Target, the FeS assembly SUF system protein from Alphaproteobacteria: MDDRDQNTTGGLSEDLLTQASMGHPYGSFMPGPSAEEGMQAKAGEKLADGEEKADHEAMLDGLRTVYDPEIPVNIYDLGLIYECEMDEAGDVAVTMTLTAPACPVAGEMPGQVAQAVANVAGVGEVTVTLTWEPAWTPDRMSDDAKMALDYF

Starting minibinder: PSEYEMKVMRLKAVGEEMKRFGPHAQENPEYLRLNREYMILMYYILEQQGKLPALKAAAKKKHQ

Here is the predicted structure of the unmutated complex.
């Protein structure tokens, strides 16, 4: 007796059947935003000339408003933000990863991050890029997150 | 050791194992299994410490 076909077969569920059917109203049934390496999400508008740029801490505070869908800890403290840099014009590039690539809402996270950073006063256009390399490890968590887990 | 202490020790051991994977870890079933276990343990530990209610309460205050 084989258990292979008890509830789901490998072809049924997970490996993103295709991305060919964009624009469907059933986002979870048909993948909308793909959680593929290098996918990008954008938000915000360029700063007006003379508008003051946000400082780095303000951008980090924006990132701290976004929470992981499985663990109610913000994505910055989880170490999911690999890079976050603002250029001379106030436009921001974020590179991030996710903890659960199979999660149905995982592909929406880069868009949520882009919007959260763009909502910070003094931030221009935001581009968030998803990467799977390097793979996330717990070493990337902030000291505050590690202390909360009795990591010592 | 208590059950809580055993889970903290397990969390640390799982985290160390996850560091041994190199490129393409997200395609490796063993990494994915360890990652999932790590998240489950993390949630348990945060819940036992009362950190989950505090985090949710702070979020509600922010939305006022």
């Amino acid at each position: 007796m084989d258990d292979r076909d008890q509830n789901t077969t490998g072809g049924l569920s997970e490996d993103l059947l295709t991305q060919a059917s964009m624009g469907h109203p059933y986002g979870s049934f048909m993948p909308g935003p793909s959680a593929e390496e290098g996918m990008q999400a954008k938000a915000g508008e360029k700063l007006a000339d003379g508008e003051e740029k946000a400082d780095h801490e303000a951008m980090l505070d924006g990132l701290r408003t976004v929470y992981d869908p499985e663990i109610p800890v913000n994505i910055y403290d989880l170490g999911l933000i690999y890079e976050c840099e603002m250029d001379e014009a106030g436009d921001v590039a974020v590179t991030m990863t996710l903890t659960a690539p199979a999660c149905p809402v995982a592909g929406e996270m880069p868009g949520q991050v882009a919007q959260a950073v763009a909502n910070v006063a003094g931030v221009g256009e935001v581009t968030v890029t998803l990467t799977w390399e390097p793979a996330w490890t717990p070493d990337r968590m902030s000291d505050d997150a590690k202390m909360a887990l009795d990591y010592f | 050791p208590s059950e809580y202490e055993m889970k903290v020790m397990r969390l640390k051991a799982v985290g160390e194992e996850m560091k041994r994977f190199g490129p393409h870890a997200q395609e490796n079933p063993e990494y994915l299994r360890l990652n999932r276990e790590y998240m489950i343990l993390m949630y348990y530990i945060l819940e036992q410490q009362g950190k989950l209610p505090a985090l949710k309460a702070a979020a509600k205050k922010k939305h006022q």

All structures and outcomes here were computed, and none was measured.

## Trial 1: Y31Q

Binder Y31, in helix 2, rested against target A135 and hydrogen-bonded to the backbone of target W136. With Y31Q, predicted binding deteriorated sharply versus the parent, here the starting design. The complex could not be modelled reliably, perhaps because glutamine lacks the ring's broad packing surface. Y31 stayed.

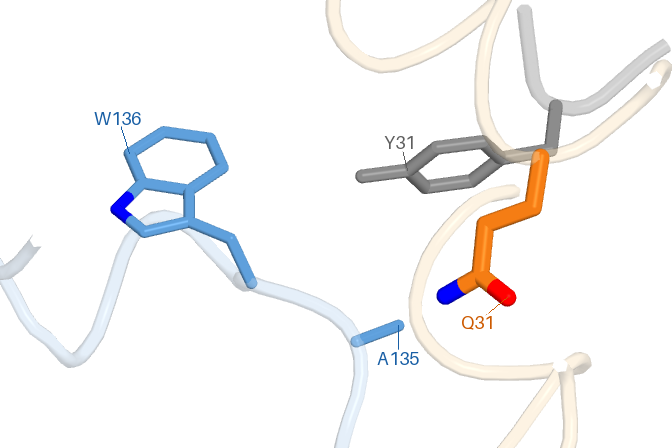
Y31Q, with the old side chain in gray, the new one in orange, and target A135 and W136 in blue. The close-ups each come from a single predicted structure, whose polar contacts are dashed; a bond that most other predictions lack is treated as absent in the text.

## Trial 2: Y38F

Binder Y38, in helix 2, touched target W136, P138 and M141 and hydrogen-bonded to target Y151. When Y38F was made, predicted affinity climbed. Phenylalanine kept that packing and lay against target Y151, although binder Q49 lost its hydrogen bond to target D150. This largely nonpolar patch probably suited a ring without a hydroxyl, which is costly to strip of water. The variant became the parent.

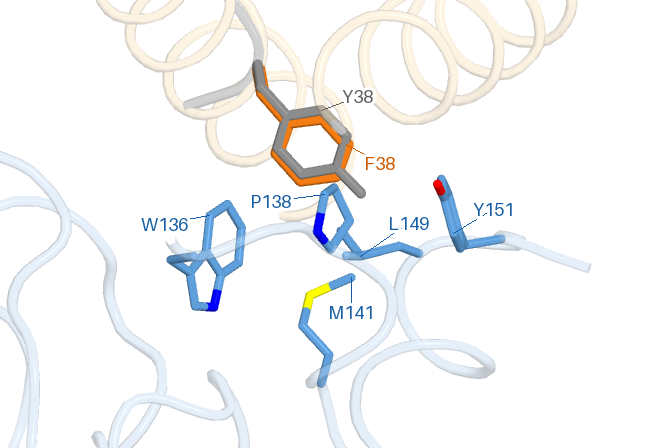
Y38F among target W136, P138, M141, L149 and Y151.

## Trial 3: Q26H

Binder Q26, in the loop between helices 1 and 2, leaned on target W132. Modelling Q26H suggested better binding. Histidine had the same partner, and its flat ring may have fitted the tryptophan better than a flexible amide did. The replacement was carried forward.

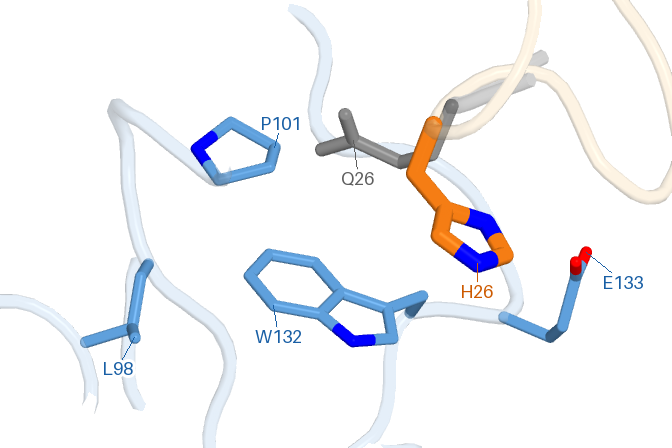
Q26H beside target L98, P101, W132 and E133.

## Trial 4: L46F

Binder L46, in helix 2, contacted target L149. Against the parent, L46F was predicted to be equivalent. The ring also reached target V73 and A148, and binder K12 met target D150, but leucine apparently supplied enough nonpolar surface already. L46 was retained.

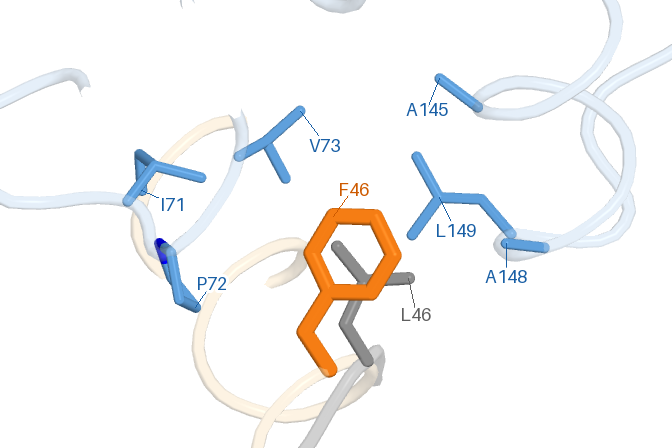
L46F with target residues including V73, A148 and L149.

## Trial 5: L46Q

The same binder leucine, next to target L149, became glutamine. Predicted binding deteriorated versus the parent. Q46 only grazed target I71, P72, V73 and L149. Binder Y43 and L52 lost contact with target I71 and P72, respectively, while binder Y4 gained a hydrogen bond to target D150. A polar amide probably loosened a hydrophobic cluster that accepted either leucine or phenylalanine. L46Q was dropped.

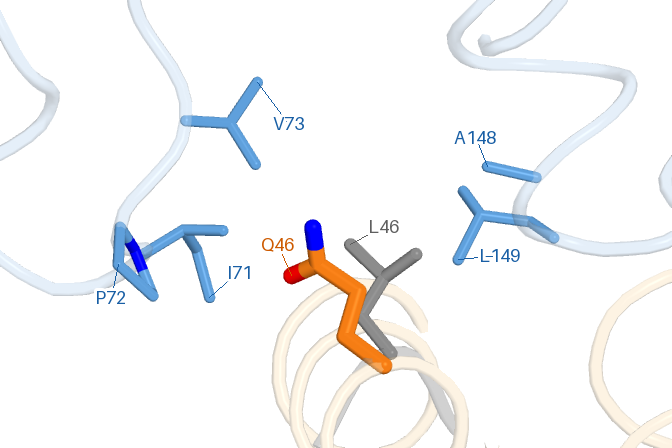
L46Q near target I71, P72, V73 and L149.

## Trial 6: H26L

Binder H26 lay against target W132. With H26L, predicted affinity fell steeply. Leucine touched both target P101 and W132, but the backbone hydrogen bond from binder H24 to target E133 disappeared. Its shape may have displaced the loop, costing more than the added contact returned. H26 stayed.

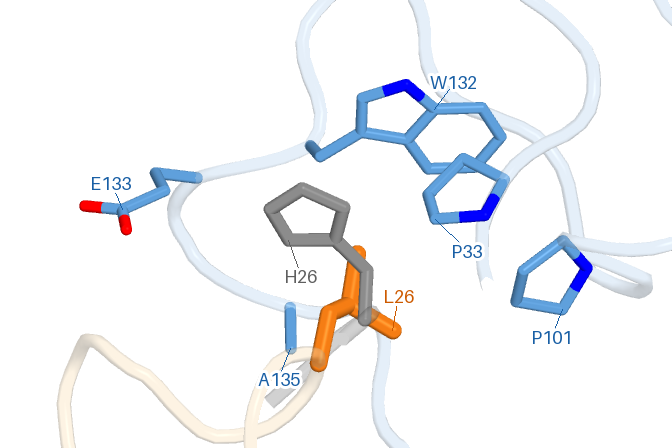
H26L with target P101, W132 and E133.

## Trial 7: Y43M

Binder Y43, in helix 2, covered target I71 and P72. Modelling Y43M suggested unchanged binding. Methionine held only target I71, so a smaller nonpolar contact seemed sufficient here. The parent was kept.

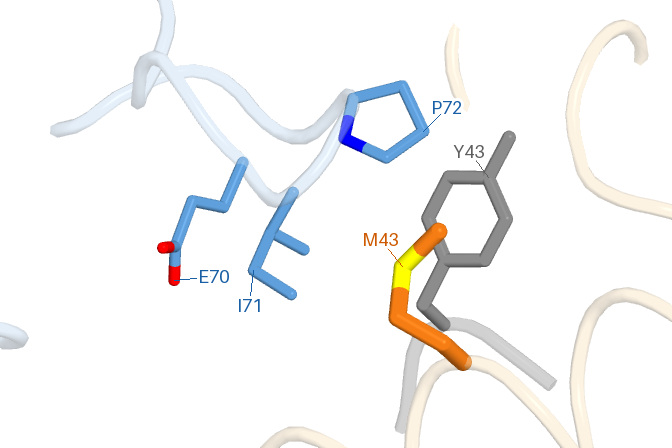
Y43M beside target E70, I71 and P72.

## Trial 8: K12R, F38L and I45V

Binder K12, in helix 1, hydrogen-bonded to the backbone of target D150 and touched target Y151. In helix 2, binder F38 contacted target W136, P138, M141 and Y151, and binder I45 met target L149. Against the parent, the three replacements together gave stronger predicted binding.

R12 kept only the backbone bond, L38 only target W136 and P138, and V45 remained on target L149. Binder Y4 and Q49 gained hydrogen bonds to target D150, while binder M42 lost target L78. Smaller hydrophobic side chains may have let the helices settle toward target D150, but no single replacement could be credited. All three entered the parent.

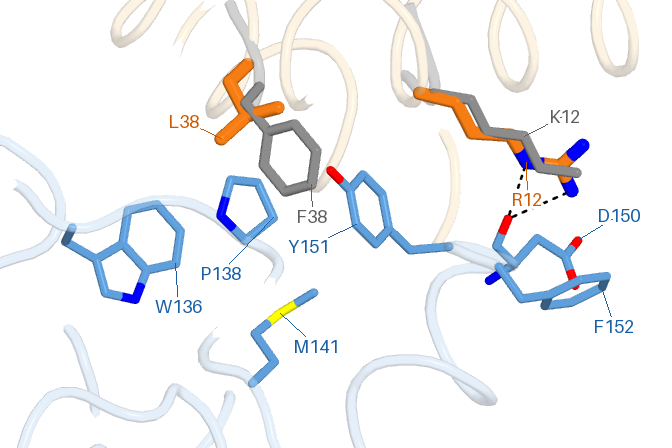
F38L and K12R with target W136, P138, M141, D150 and Y151.

## Trial 9: K62R

Binder K62, in helix 3, only brushed target D144. With K62R, predicted binding held steady. Arginine found no lasting partner, suggesting a peripheral position. Binder R36 lost its salt bridge to target E70, and binder E16 approached the like-charged target D139, without evident net cost. K62 stayed.

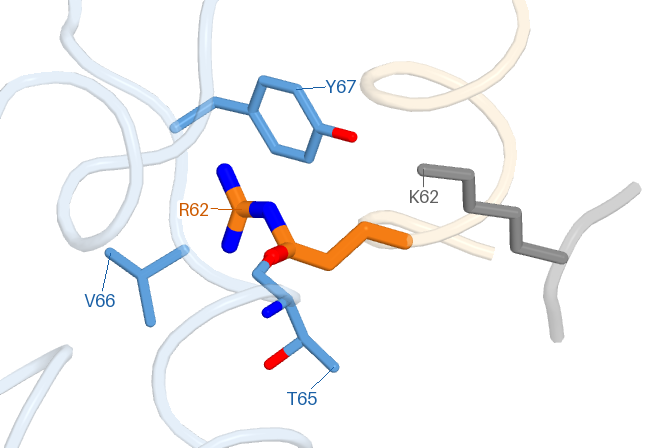
K62R near target T65, V66 and Y67, with the old binder laid onto the new pose.

## Trial 10: K56Q

Binder K56, in helix 3, rested on target P72. When K56Q was made, predicted affinity was preserved. Glutamine made no persistent contact, and binder Q49 lost its bond to target D150, so neither interaction seemed essential. The replacement was not kept.

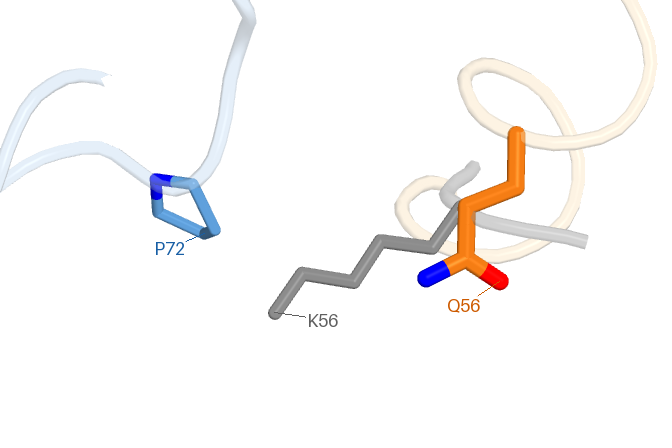
K56Q beside target P72.

## Trial 11: K56Y

The same binder lysine, on target P72, became tyrosine. Modelling suggested unchanged binding. The ring merely skimmed that proline, probably burying too little surface to matter. K56 remained.

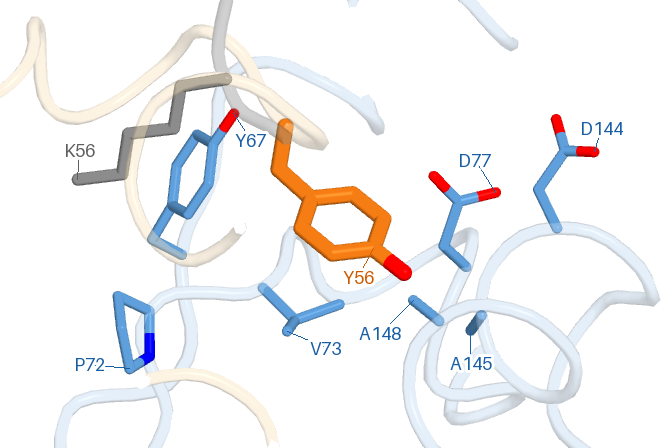
K56Y near target Y67, P72 and V73, with the old binder laid onto the new pose.

## Trial 12: H26V

In this parent, binder H26 touched target P101 and W132. H26V was predicted to be equivalent and was not adopted. Valine kept both contacts and added target P33, while binder R36 and Q49 lost their links to target E70 and D150. Unlike leucine in the earlier parent, it preserved the bond from binder H24 to target E133, suggesting that fit within the loop mattered more than aromaticity.

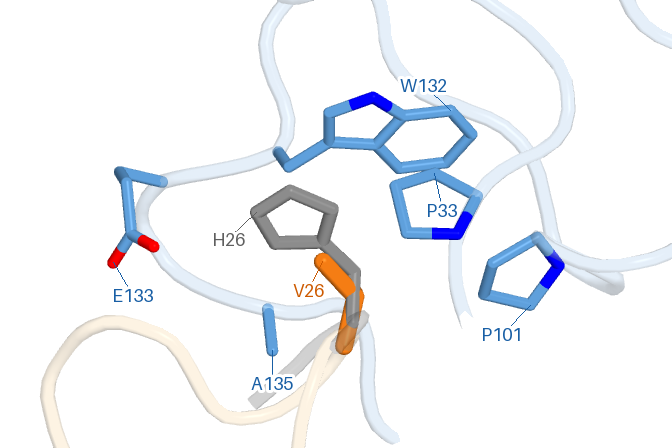
H26V with target P33, P101, W132 and E133.

## Trial 13: A59K

Binder A59, in helix 3, made glancing contact with target Y67. With A59K, predicted binding held steady versus the parent. Lysine engaged nothing consistently on the target and probably remained in solvent. A59 stayed.

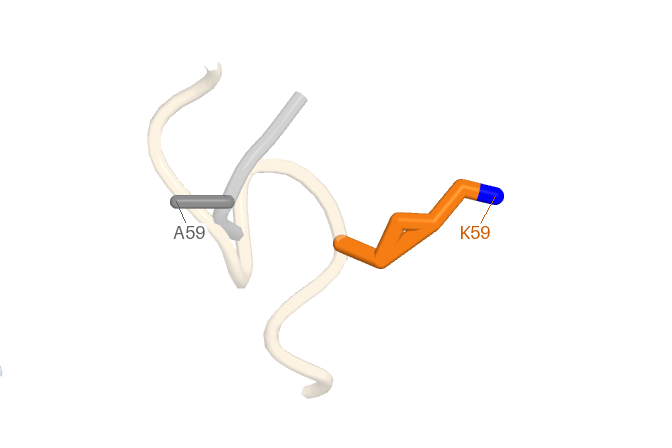
A59K, with the old binder laid onto the new pose and no target residue close enough to draw.

## Trial 14: K19L, A25M and L38E

Binder K19, in helix 1, formed a salt bridge with target D139. Binder loop residue A25 grazed target A135, and binder L38 sat against target W136 and P138. With all three replaced, predicted affinity plunged, and no dependable bound arrangement emerged. Placing glutamate's charge on a hydrophobic patch was a plausible cause, though its effect was not isolated. The set was discarded.

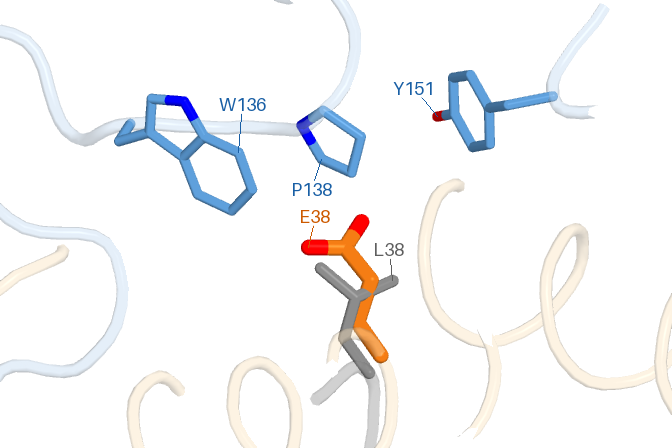
L38E near target W136, P138 and Y151, with the variant laid onto the earlier design's pose.

## Trial 15: E27K, I40A and K56Q

Binder E27, in the loop, and I40, in helix 2, had no stable target partners, while binder K56 touched target P72. Modelling the three replacements suggested unchanged binding. K27 and A40 remained unengaged and Q56 brushed the proline, consistent with peripheral roles. Binder M18, R36 and Q49 lost interactions with target P138, E70 and D150, respectively. The parent was kept.

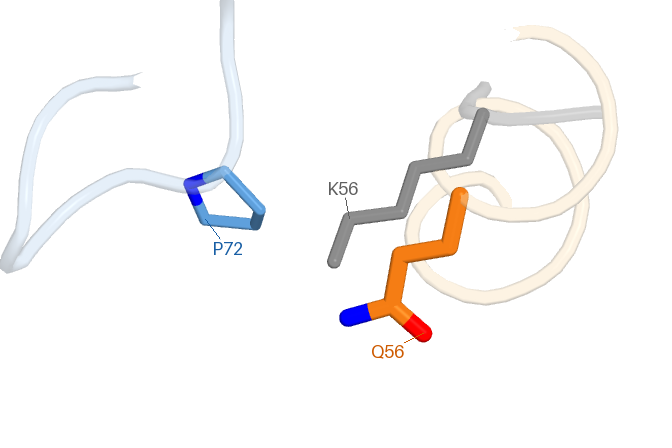
K56Q next to target P72.

## Trial 16: K19G, Y31F and L32T

Binder K19 paired with target D139, binder Y31 touched target A135 and bonded to the target W136 backbone, and binder L32, in helix 2, met target P101. Against the parent, the combined replacements were predicted to be equivalent and were not adopted.

G19 grazed target T137, F31 contacted target A135 and T137, and T32 had no regular partner. Binder M18 lost target W136, and binder H26 lost target P101. Alongside Y31Q, this suggested that the ring at position 31 mattered more than its hydroxyl, though the replacements could have offset one another.

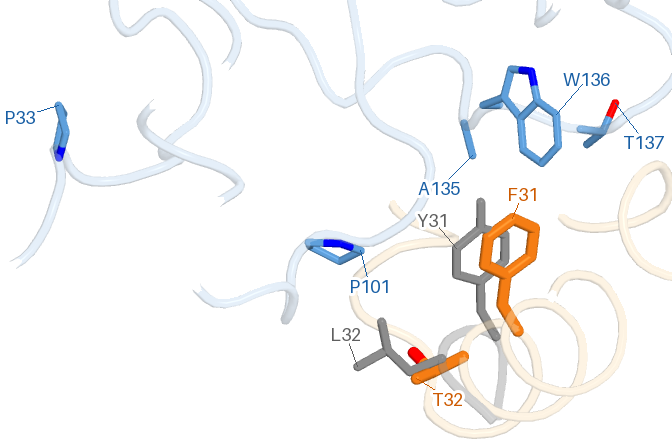
Y31F and L32T with target P101, A135, W136 and T137.

## Trial 17: M39Y

Binder M39, in helix 2, nestled against target I71, T99 and W136. With M39Y, predicted binding held steady. Tyrosine hydrogen-bonded to target D68 and T99 and touched target E70 and I71, and binder L46 also reached target I71. These gains may only have balanced the lost contact with target W136 and the cost of burying polar groups. M39 stayed.

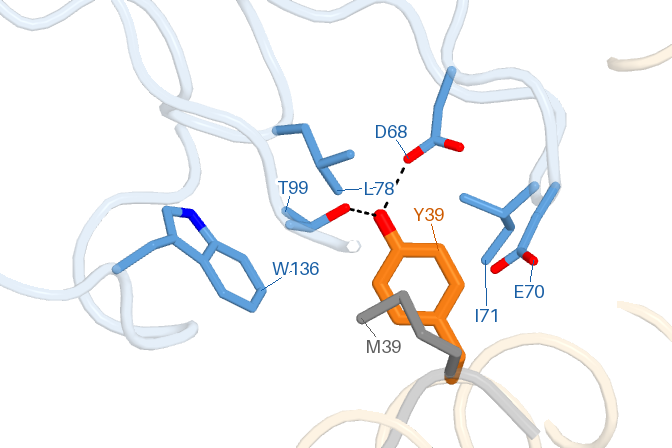
M39Y among target D68, E70, I71, T99 and W136.

## Trial 18: A25P

Binder A25 lay just within reach of target A135. When A25P was made, predicted affinity declined. Proline pressed against target W132 and A135, and binder R36 lost its salt bridge to target E70. That loss had been tolerated elsewhere, so the contacts did not explain the result; proline may have strained the loop. A25 was retained.

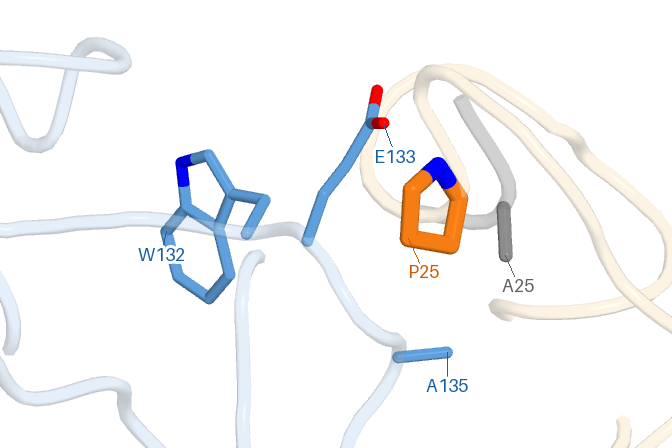
A25P beside target W132, E133 and A135.

## Trial 19: N35Q

Binder N35, in helix 2, hydrogen-bonded to the backbone of target T99. Modelling N35Q suggested unchanged binding. The longer amide kept the bond and added packing there, while binder Q49 lost its bond to target D150. Either amide apparently served, and N35 stayed.

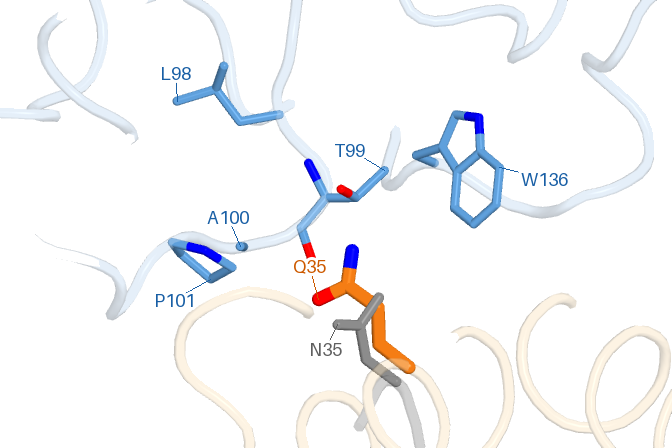
N35Q with target L98, T99, A100, P101 and W136.

## Final design

The best design came from trial 8 and carried K12R, Q26H, Y38L (by way of phenylalanine) and I45V. It was predicted to bind far better than the start, with a confidently modelled interface.

Final sequence: PSEYEMKVMRLRAVGEEMKRFGPHAHENPEYLRLNRELMILMYYVLEQQGKLPALKAAAKKKHQ

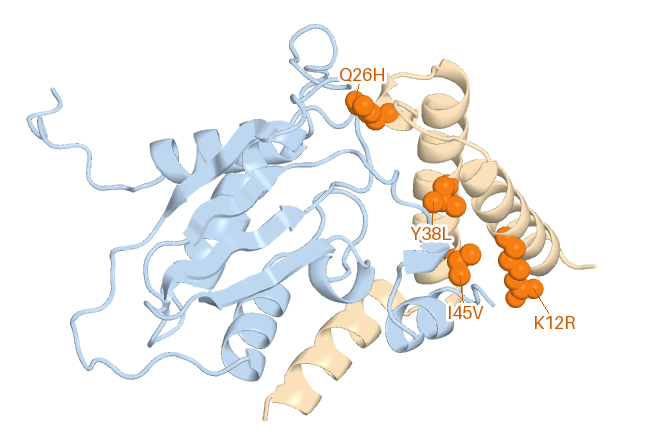
The final complex, with the target in pale blue, the binder in pale orange and side chains differing from the start as orange spheres.

## What this target wants

The predictions favored a nonpolar face on binder helix 2: position 38 against target W136 and P138, positions 39, 42 and 43 around target I71 and P72, and positions 42, 45 and 46 against target L149. Phenylalanine beat tyrosine at 38, and leucine served there alongside R12 and V45. Position 46 accepted leucine or phenylalanine, and position 31 appeared to need a ring beside target A135.

In the binder loop, the predictions favored histidine or valine at 26 against target W132, with the H24 backbone bond to target E133 intact. Binder Y4, R12 and Q49 supplied hydrogen bonds around target D150, and an amide at 35 reached target T99. The Q49 bond and the salt bridges seemed dispensable, and helix 3 replacements changed little.

The predictions disfavored glutamine at binder positions 31 or 46, leucine at 26, proline at 25 and, less certainly, a negative charge at 38. Extra contacts alone did not reliably improve predicted binding.